Let's begin with an aspartate. It sits in a loop of the target, a CMP/dCMP-type deaminase domain-containing protein, right beside a lysine, so any binder that lands here meets a negative and a positive charge side by side.

Target sequence: MKMEKYNECKRMTVHAVGLDKDYNIVKTRNGNYGECKNIPGACGCTHAEIQLLSHMVNPIMVYVSHSPCLNCARELVKAGVKYVHYSEPYRIADGIEYLKSNGVTVRQVSECPY

The binder is an antibody Fv, with a heavy chain (HC) and a light chain (LC), each numbered sequentially from its first residue.

Starting binder: VH: EVQLVESGGGVVQPGRSLRLSCAASGFTFSSFHNHWVRQAPGRGLEWVAVIGRSNGATHYVDSVKGRFTISRDNSKNTLYLQMNSLRAEDTAVYFCASMKLSSPGSEDYWGQGTLVTVSS VL: DIQMTQSPSSLSASVGDRVTITCRASQSVDFVLNWYQQKPGKAPNLLIFAHFNLQSGVPSRFSGSGSGTEFTLTISSLQPEDFAAYYCLQLGNSQRTFGQGTRLEIK

The two are predicted to dock like this:
Amino acid sequence: MKMEKYNECKRMTVHAVGLDKDYNIVKTRNGNYGECKNIPGACGCTHAEIQLLSHMVNPIMVYVSHSPCLNCARELVKAGVKYVHYSEPYRIADGIEYLKSNGVTVRQVSECPY
Amino acid sequence: EVQLVESGGGVVQPGRSLRLSCAASGFTFSSFHNHWVRQAPGRGLEWVAVIGRSNGATHYVDSVKGRFTISRDNSKNTLYLQMNSLRAEDTAVYFCASMKLSSPGSEDYWGQGTLVTVSS
Amino acid sequence: DIQMTQSPSSLSASVGDRVTITCRASQSVDFVLNWYQQKPGKAPNLLIFAHFNLQSGVPSRFSGSGSGTEFTLTISSLQPEDFAAYYCLQLGNSQRTFGQGTRLEIK
Repeated sequence: MKMEKYNECKRMTVHAVGLDKDYNIVKTRNGNYGECKNIPGACGCTHAEIQLLSHMVNPIMVYVSHSPCLNCARELVKAGVKYVHYSEPYRIADGIEYLKSNGVTVRQVSECPY
Repeated sequence: EVQLVESGGGVVQPGRSLRLSCAASGFTFSSFHNHWVRQAPGRGLEWVAVIGRSNGATHYVDSVKGRFTISRDNSKNTLYLQMNSLRAEDTAVYFCASMKLSSPGSEDYWGQGTLVTVSS
Repeated sequence: DIQMTQSPSSLSASVGDRVTITCRASQSVDFVLNWYQQKPGKAPNLLIFAHFNLQSGVPSRFSGSGSGTEFTLTISSLQPEDFAAYYCLQLGNSQRTFGQGTRLEIK
């Protein structure tokens, strides 16, 4: 596919914001460069957190609109993230617990501050 | 243990030059974005200049562009502000500051300032 | 360039009062906002970083809030040691801008 456009996920919108050590900001959302399969749990879209990691080398602080899943939590720890803020909890909290067990400061916030 | 100490302030005539220094101990300037911030007597804070930690890129407030130069000597762990063509409006206490987003909080270090007075 | 308009320029309050100080940005994108306290004759001290995060060692009566173009520093119960000037600082890319400052006087 030669689509240059980043497309929205058909199932839901999730966005993320990252800050690096120099206070630079990157904002991303979940989506795709092709099409969403629109299948629960298998739509093929890239999570907002993972998209963020492709655009920012070492985010120190991350906001994400929905709490990260375990896989995203592992990638955030691997990237050296120290703060994760989220608004909406995901029903399975294993991502949050993974972050906390690896020394990441996790906080629920009412809305994206950025 | 972290300390920033400014020096080189004084009284100078308009049109003259002055060089400020800021020595760091307990950390290295090259790991931080480094700043000069000034405060005229009885006035608010004004950011003056920044030098980046990686490639040493510099940026200045418009009122000092072409007159002031920020620089850093990593071997001496010292930040400098070369101030040329000084004007009365440059009269202020000059602070150096180092800033980095970190954990468990932001690393945000300031000196106590050095006074520059530009008057006849 | 982002301009920061801070209000009020000064205010007087009693110990125990709830105090708010506001900064308004000229635009809503690509900056981070920090809050500083400066006591007479001293260097500024960071209170709040990245909009709402409390700096280590800062009392919990200080909080930051806001989004878009309007941001607020709140002191929930004013103490005598809170007599100071307060400044917001925007950090965007290579530029930095302080608000004009707020002088807080304790009655």

The aspartate is D22 and the lysine K21. In the starting design, HC H33 hydrogen-bonds to D22 and HC R53 forms a salt bridge with it. HC L101 lies against target L19, K21, Y23, I60 and M61, while LC F52 covers H85, R107, V109 and P113. Nothing here has been tested at the bench: the structures and the effects on binding are all a model's predictions, and whether any design really binds is unknown.

Take the first mutant: HC S102→D, P104→T and G105→A in CDR-H3, with LC F52→L in CDR-L2. I'd welcome your opinion on whether this set pushes the affinity of the binder up or down.

Result: down, and by a large margin, the model predicts. In the working design, the backbones of HC S102, P104 and G105 hydrogen-bond to Y83. The mutant gets no pose we can trust, so its new contacts can't be read. Leucine lacks phenylalanine's ring, which may cost packing near H85 and R107, but four mutations arrive together and none can be singled out.

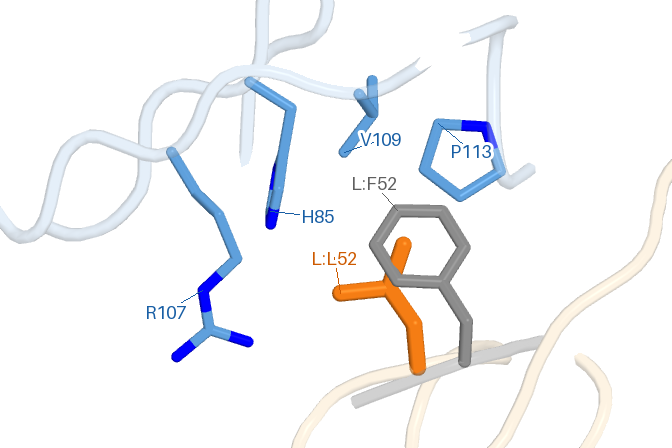
LC F52→L beside target H85, R107, V109 and P113, with the old side chain in gray, the new one in orange and the target in blue. Here and below, any dashes link polar atoms that lie close in one sampled model; some don't hold up in repeat predictions, and the text doesn't count them.

Will HC K100→Q, S102→M and S103→Q, all in CDR-H3, together with LC F52→Y, let the binder engage the target more strongly?

Result: no, far less strongly, by prediction. HC Q100 still touches K21, but M102 loses the backbone bond to Y83 and only grazes K21. Q103 keeps K82 and loses Y83. LC Y52 keeps P113 alone, giving up H85, R107 and V109. Tyrosine's added hydroxyl may suit this greasy contact poorly, though the set is tested only as a whole.

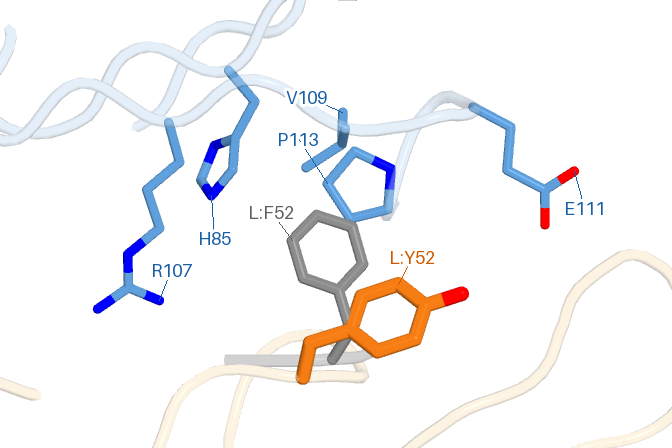
LC F52→Y, drawn with target H85, R107, V109, E111 and P113.

Explain how HC H33→N in CDR-H1, with LC H51→A in CDR-L2, changes binding to the target.

Result: it boosts predicted binding, plainly, and both mutations carry forward. The direct contacts don't show why: N33 still touches D22 but loses the hydrogen bond, and A51 gives up P113 and Y114. The gains lie elsewhere in LC, where D30 now meets I25 and K27, and F31 meets Y63. The opposite charges of D30 and K27 may be part of the answer.

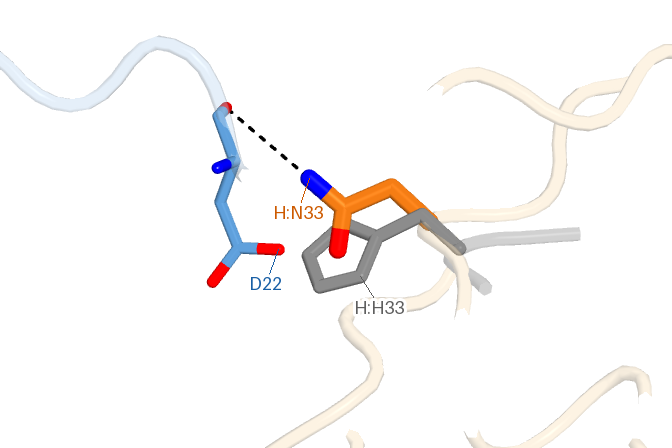
HC H33→N next to target D22.

Now LC F31→H in CDR-L1 and LC L91→S in CDR-L3. I'd welcome your opinion on whether the pair pushes the affinity of the binder up or down.

Result: down, far down, in the model's estimate. In the working design, F31 rests on Y63 and P113, and L91 on Y23. The mutant's own pose is too uncertain to interpret. Serine is smaller and more polar than leucine, so it probably covers Y23 less well; the share due to H31 stays unknown.

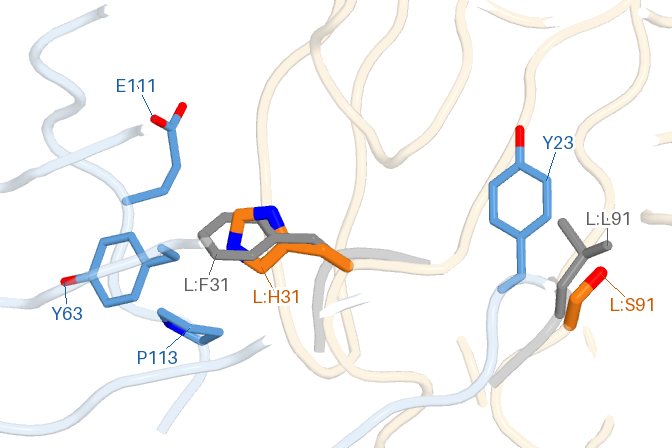
LC F31→H and L91→S, laid onto the earlier design's pose, with target Y23, Y63, E111 and P113.

Will LC D30→V and N34→W, both in CDR-L1, let the binder engage the target more strongly?

Result: no, much less strongly, as modelled. D30 touches I25 and forms a salt bridge with K27; V30 touches V17 and C112 instead. W34 gains contact with Y23, yet V32 loses its own, F31 loses P113 and HC S103 loses Y83. Valine has no charge to offer K27, which is a likely part of the cost.

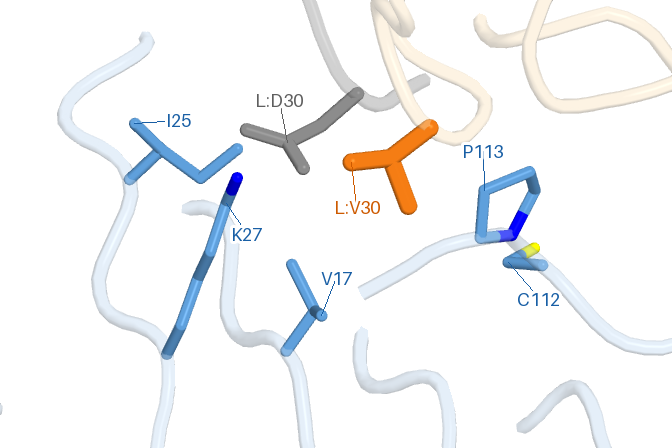
LC D30→V near target V17, I25, K27, C112 and P113.

Explain how HC L101→V and P104→M in CDR-H3, with LC N53→Y in CDR-L2 and R96→L in CDR-L3, change binding to the target.

Result: they erode it severely, the model predicts. L101 is the residue lying across L19, K21, Y23, I60 and M61, and N53 touches M61 and hydrogen-bonds to H85. R96 merely brushes D22. No dependable pose exists for the mutant. Valine is smaller than leucine and may fill the L101 site less well, but the other three mutations could matter as much.

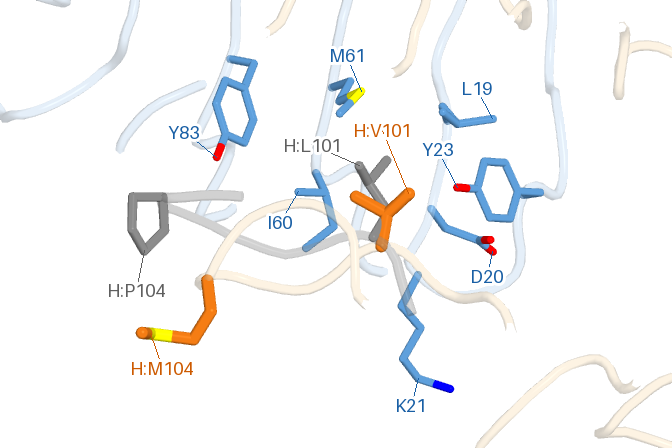
HC L101→V and P104→M, with target L19, D20, K21, Y23, I60, M61 and Y83.

Next come HC R53→Y in CDR-H2, HC S102→L in CDR-H3, LC V32→I in CDR-L1 and LC L91→I in CDR-L3. I'd welcome your opinion on whether they push the affinity of the binder up or down.

Result: down, again by a wide predicted margin. R53 holds the salt bridge with D22, S102 the backbone bond to Y83, V32 touches L19 and Y23, and L91 touches Y23. How the mutant sits is unclear. Tyrosine can't replace arginine's positive charge opposite D22, a plausible loss among four mutations.

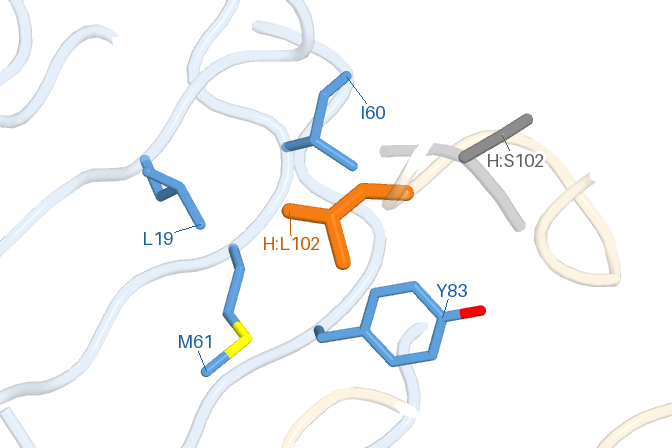
HC S102→L with target L19, I60, M61 and Y83.

Will HC G105→D in CDR-H3, with LC F31→R in CDR-L1, A50→P in CDR-L2 and R96→N in CDR-L3, let the binder engage the target more strongly?

Result: no, about as strongly, by prediction, so the working design stays. R31 only grazes I25 and Y114, where F31 rested on Y63 and P113. P50 keeps M61 and adds L19 and Y23; A51 gains P113 and Y114, and N53 gains Y83. Against that, HC S102 loses its bond to Y83, F49 loses Y83 and F52 loses H85. Gains and losses may simply cancel.

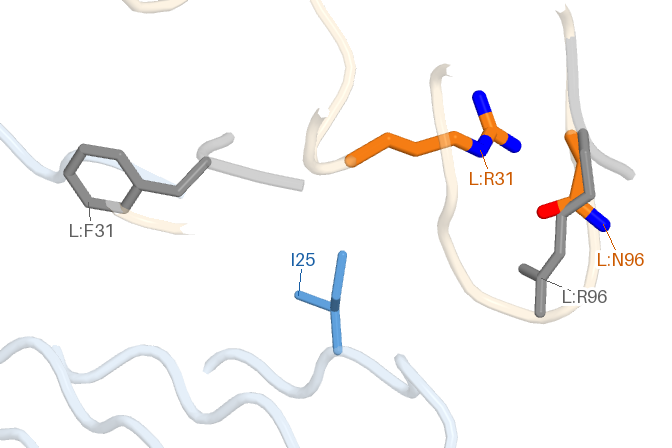
LC F31→R and R96→N near target I25, with the old binder laid onto the new pose.

Explain how HC N33→L in CDR-H1, with LC F49→E in the framework, changes binding to the target.

Result: it erodes binding heavily, according to the model. N33 touches D22, and F49 lies on M61 and Y83. The mutant's placement can't be trusted. Glutamate puts a charge where a greasy ring sat against M61, a probable penalty, and leucine offers D22 nothing polar. The two effects aren't separated.

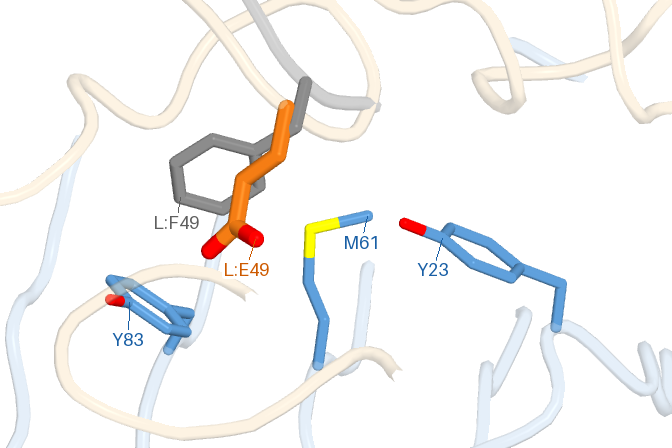
LC F49→E against target Y23, M61 and Y83.

Consider HC G52→E and S54→I in CDR-H2, HC S102→T in CDR-H3 and LC V32→F in CDR-L1. I'd welcome your opinion on whether they push the affinity of the binder up or down.

Result: down, and steeply, in the prediction. G52 has no lasting contact, S54 grazes D22, S102 bonds to Y83 through its backbone, and V32 touches L19 and Y23. The model offers no firm pose for the mutant. E52 adds a negative charge to the loop that meets negative D22, so repulsion is one possible reason.

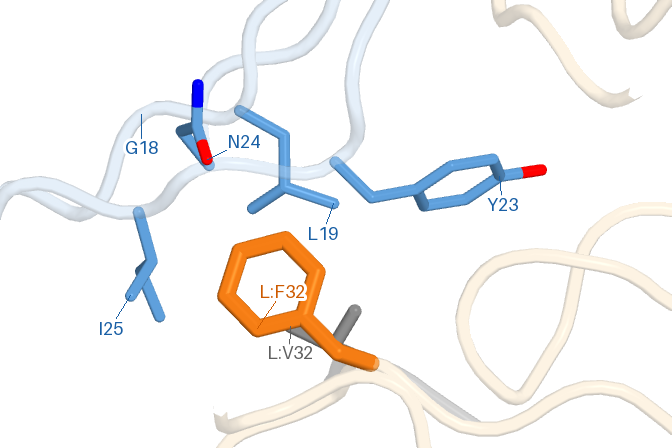
LC V32→F, laid onto the earlier design's pose, with target G18, L19, Y23, N24 and I25.

Will HC S102→T and S103→D in CDR-H3, with LC G92→Y and N93→S in CDR-L3, let the binder engage the target more strongly?

Result: no, far less strongly, the model expects. T102 keeps the backbone bond to Y83, but P104 loses its own. D103 still touches K82 and no longer Y83. Y92 gains I25, and position 93 stays out of contact. These modest changes don't really explain so large a drop.

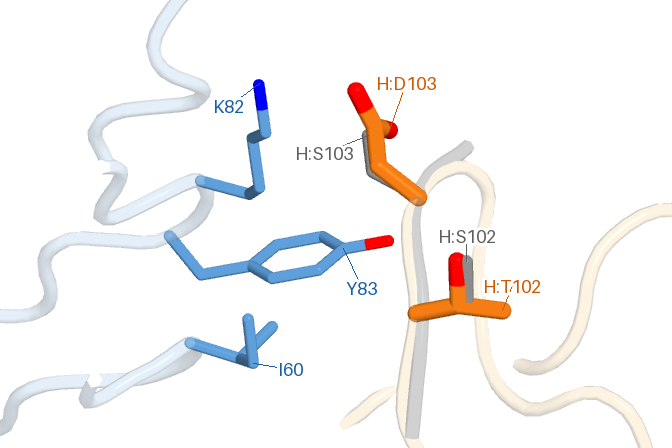
HC S103→D and S102→T, with target I60, K82 and Y83.

Explain how LC S28→T and N34→G in CDR-L1, N53→S in CDR-L2 and R96→M in CDR-L3 change binding to the target.

Result: they erode it badly, as computed. N53 touches M61 and hydrogen-bonds to H85; N34 and R96 only brush Y23 and D22, and S28 touches nothing steadily. The mutant has no reliable pose. Serine is shorter than asparagine and may not reach H85 as well, but the set can't be untangled.

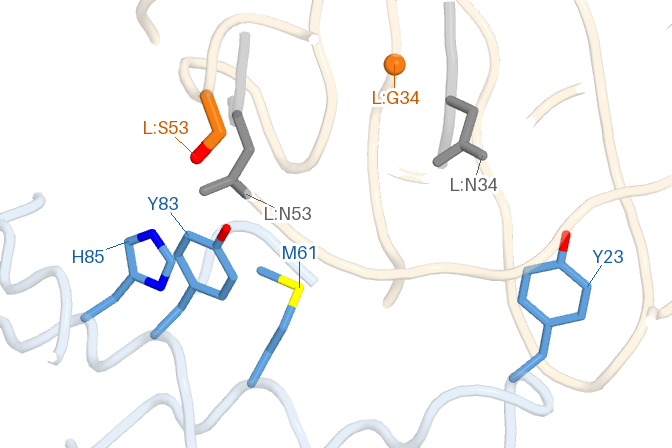
LC N53→S and N34→G near target Y23, M61, Y83 and H85.

Here are HC G52→R in CDR-H2, LC D30→E in CDR-L1, LC N53→E in CDR-L2 and LC G92→Y in CDR-L3. I'd welcome your opinion on whether they push the affinity of the binder up or down.

Result: up, plainly, by prediction, and all four carry forward. R52 hydrogen-bonds to N24 and to the backbone of D22. E30 keeps I25 and the salt bridge with K27, adding V17 and C112. E53 keeps its bond to H85, adds a salt bridge with R107 and trades M61 for Y83. Y92 reaches I25, and LC S67 bonds to the backbone of E111. HC R53 loses K21, L101 loses M61 and P104 loses its bond to Y83. New pairings of opposite charge probably help, though no single mutation earns the credit.

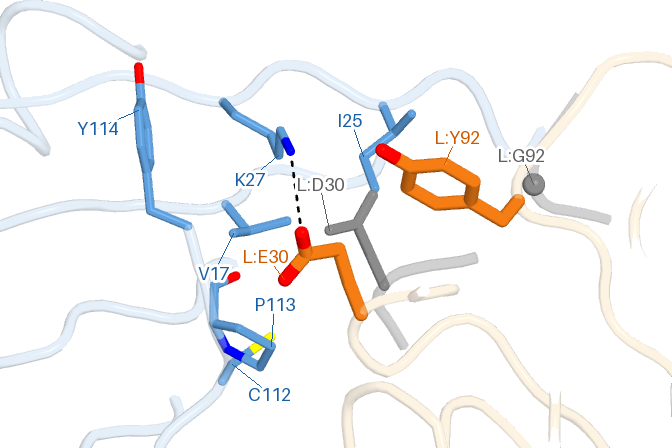
LC D30→E and G92→Y around target V17, I25, K27, C112, P113 and Y114.

Will HC R53→Y in CDR-H2, with LC E53→D in CDR-L2, let the binder engage the target more strongly?

Result: no, less strongly, by a plain predicted margin. Y53 touches K21 and D22 but loses the salt bridge with D22. D53 keeps its bonds to H85 and R107, yet no longer packs against Y83 or H85. E30 loses V17 and C112, and S67 its bond to E111, outweighing new contacts from HC N33, L101 and S106. The missing arginine charge opposite D22 is a reasonable suspect, and aspartate's shorter side chain another.

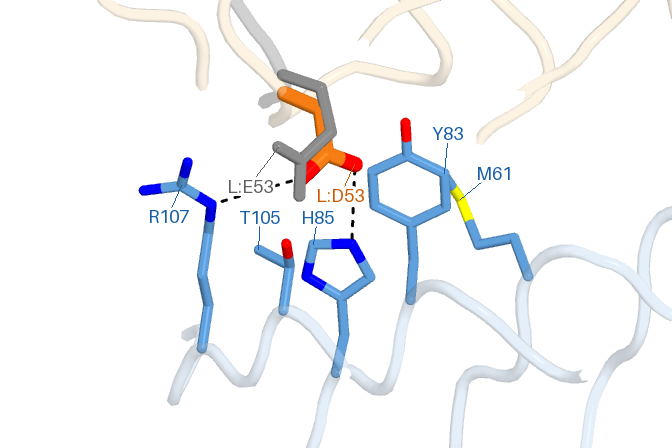
LC E53→D with target M61, Y83, H85, T105 and R107.

So the working design stands as the overall best, predicted to bind better than the start. It carries HC H33→N and G52→R, and LC D30→E, H51→A, N53→E and G92→Y.

Final binder: VH: EVQLVESGGGVVQPGRSLRLSCAASGFTFSSFNNHWVRQAPGRGLEWVAVIRRSNGATHYVDSVKGRFTISRDNSKNTLYLQMNSLRAEDTAVYFCASMKLSSPGSEDYWGQGTLVTVSS VL: DIQMTQSPSSLSASVGDRVTITCRASQSVEFVLNWYQQKPGKAPNLLIFAAFELQSGVPSRFSGSGSGTEFTLTISSLQPEDFAAYYCLQLYNSQRTFGQGTRLEIK

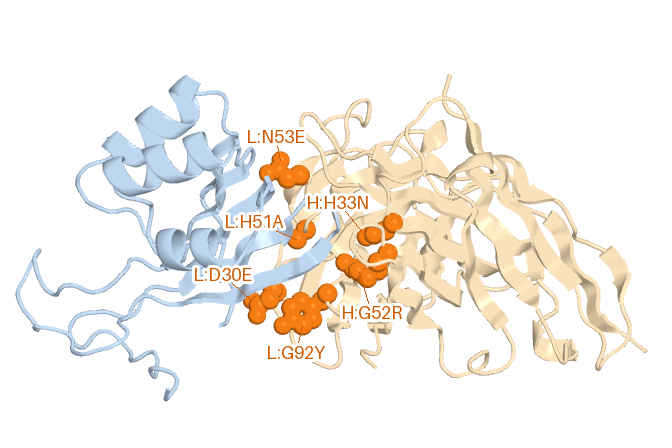
The whole final complex, target in pale blue and binder in pale orange, with the side chains that differ from the start as orange spheres.

What does this target want from a binder? The predictions favor charge matched to charge: arginine at HC 53 for D22, with R52 beside it for D22 and N24, and glutamate at LC 30 for K27 and at LC 53 for H85 and R107. They favor greasy side chains over the middle: HC L101 across L19, Y23 and I60, LC F49 on M61 and Y83, LC V32 and L91 by Y23, and LC F52 by H85, R107 and V109. The CDR-H3 backbone should stay free to bond to Y83.

What to avoid is less certain, because mutations always came in groups. Uncharged residues at HC 53 and LC 30, an acid at LC 49, and either leucine or tyrosine at LC 52 appear only in mutants predicted to be weaker. LC 31 looks more forgiving, since arginine there sits in a mutant that holds level. Tyrosine at LC 92 appears in both a weaker and a stronger mutant, so its company matters.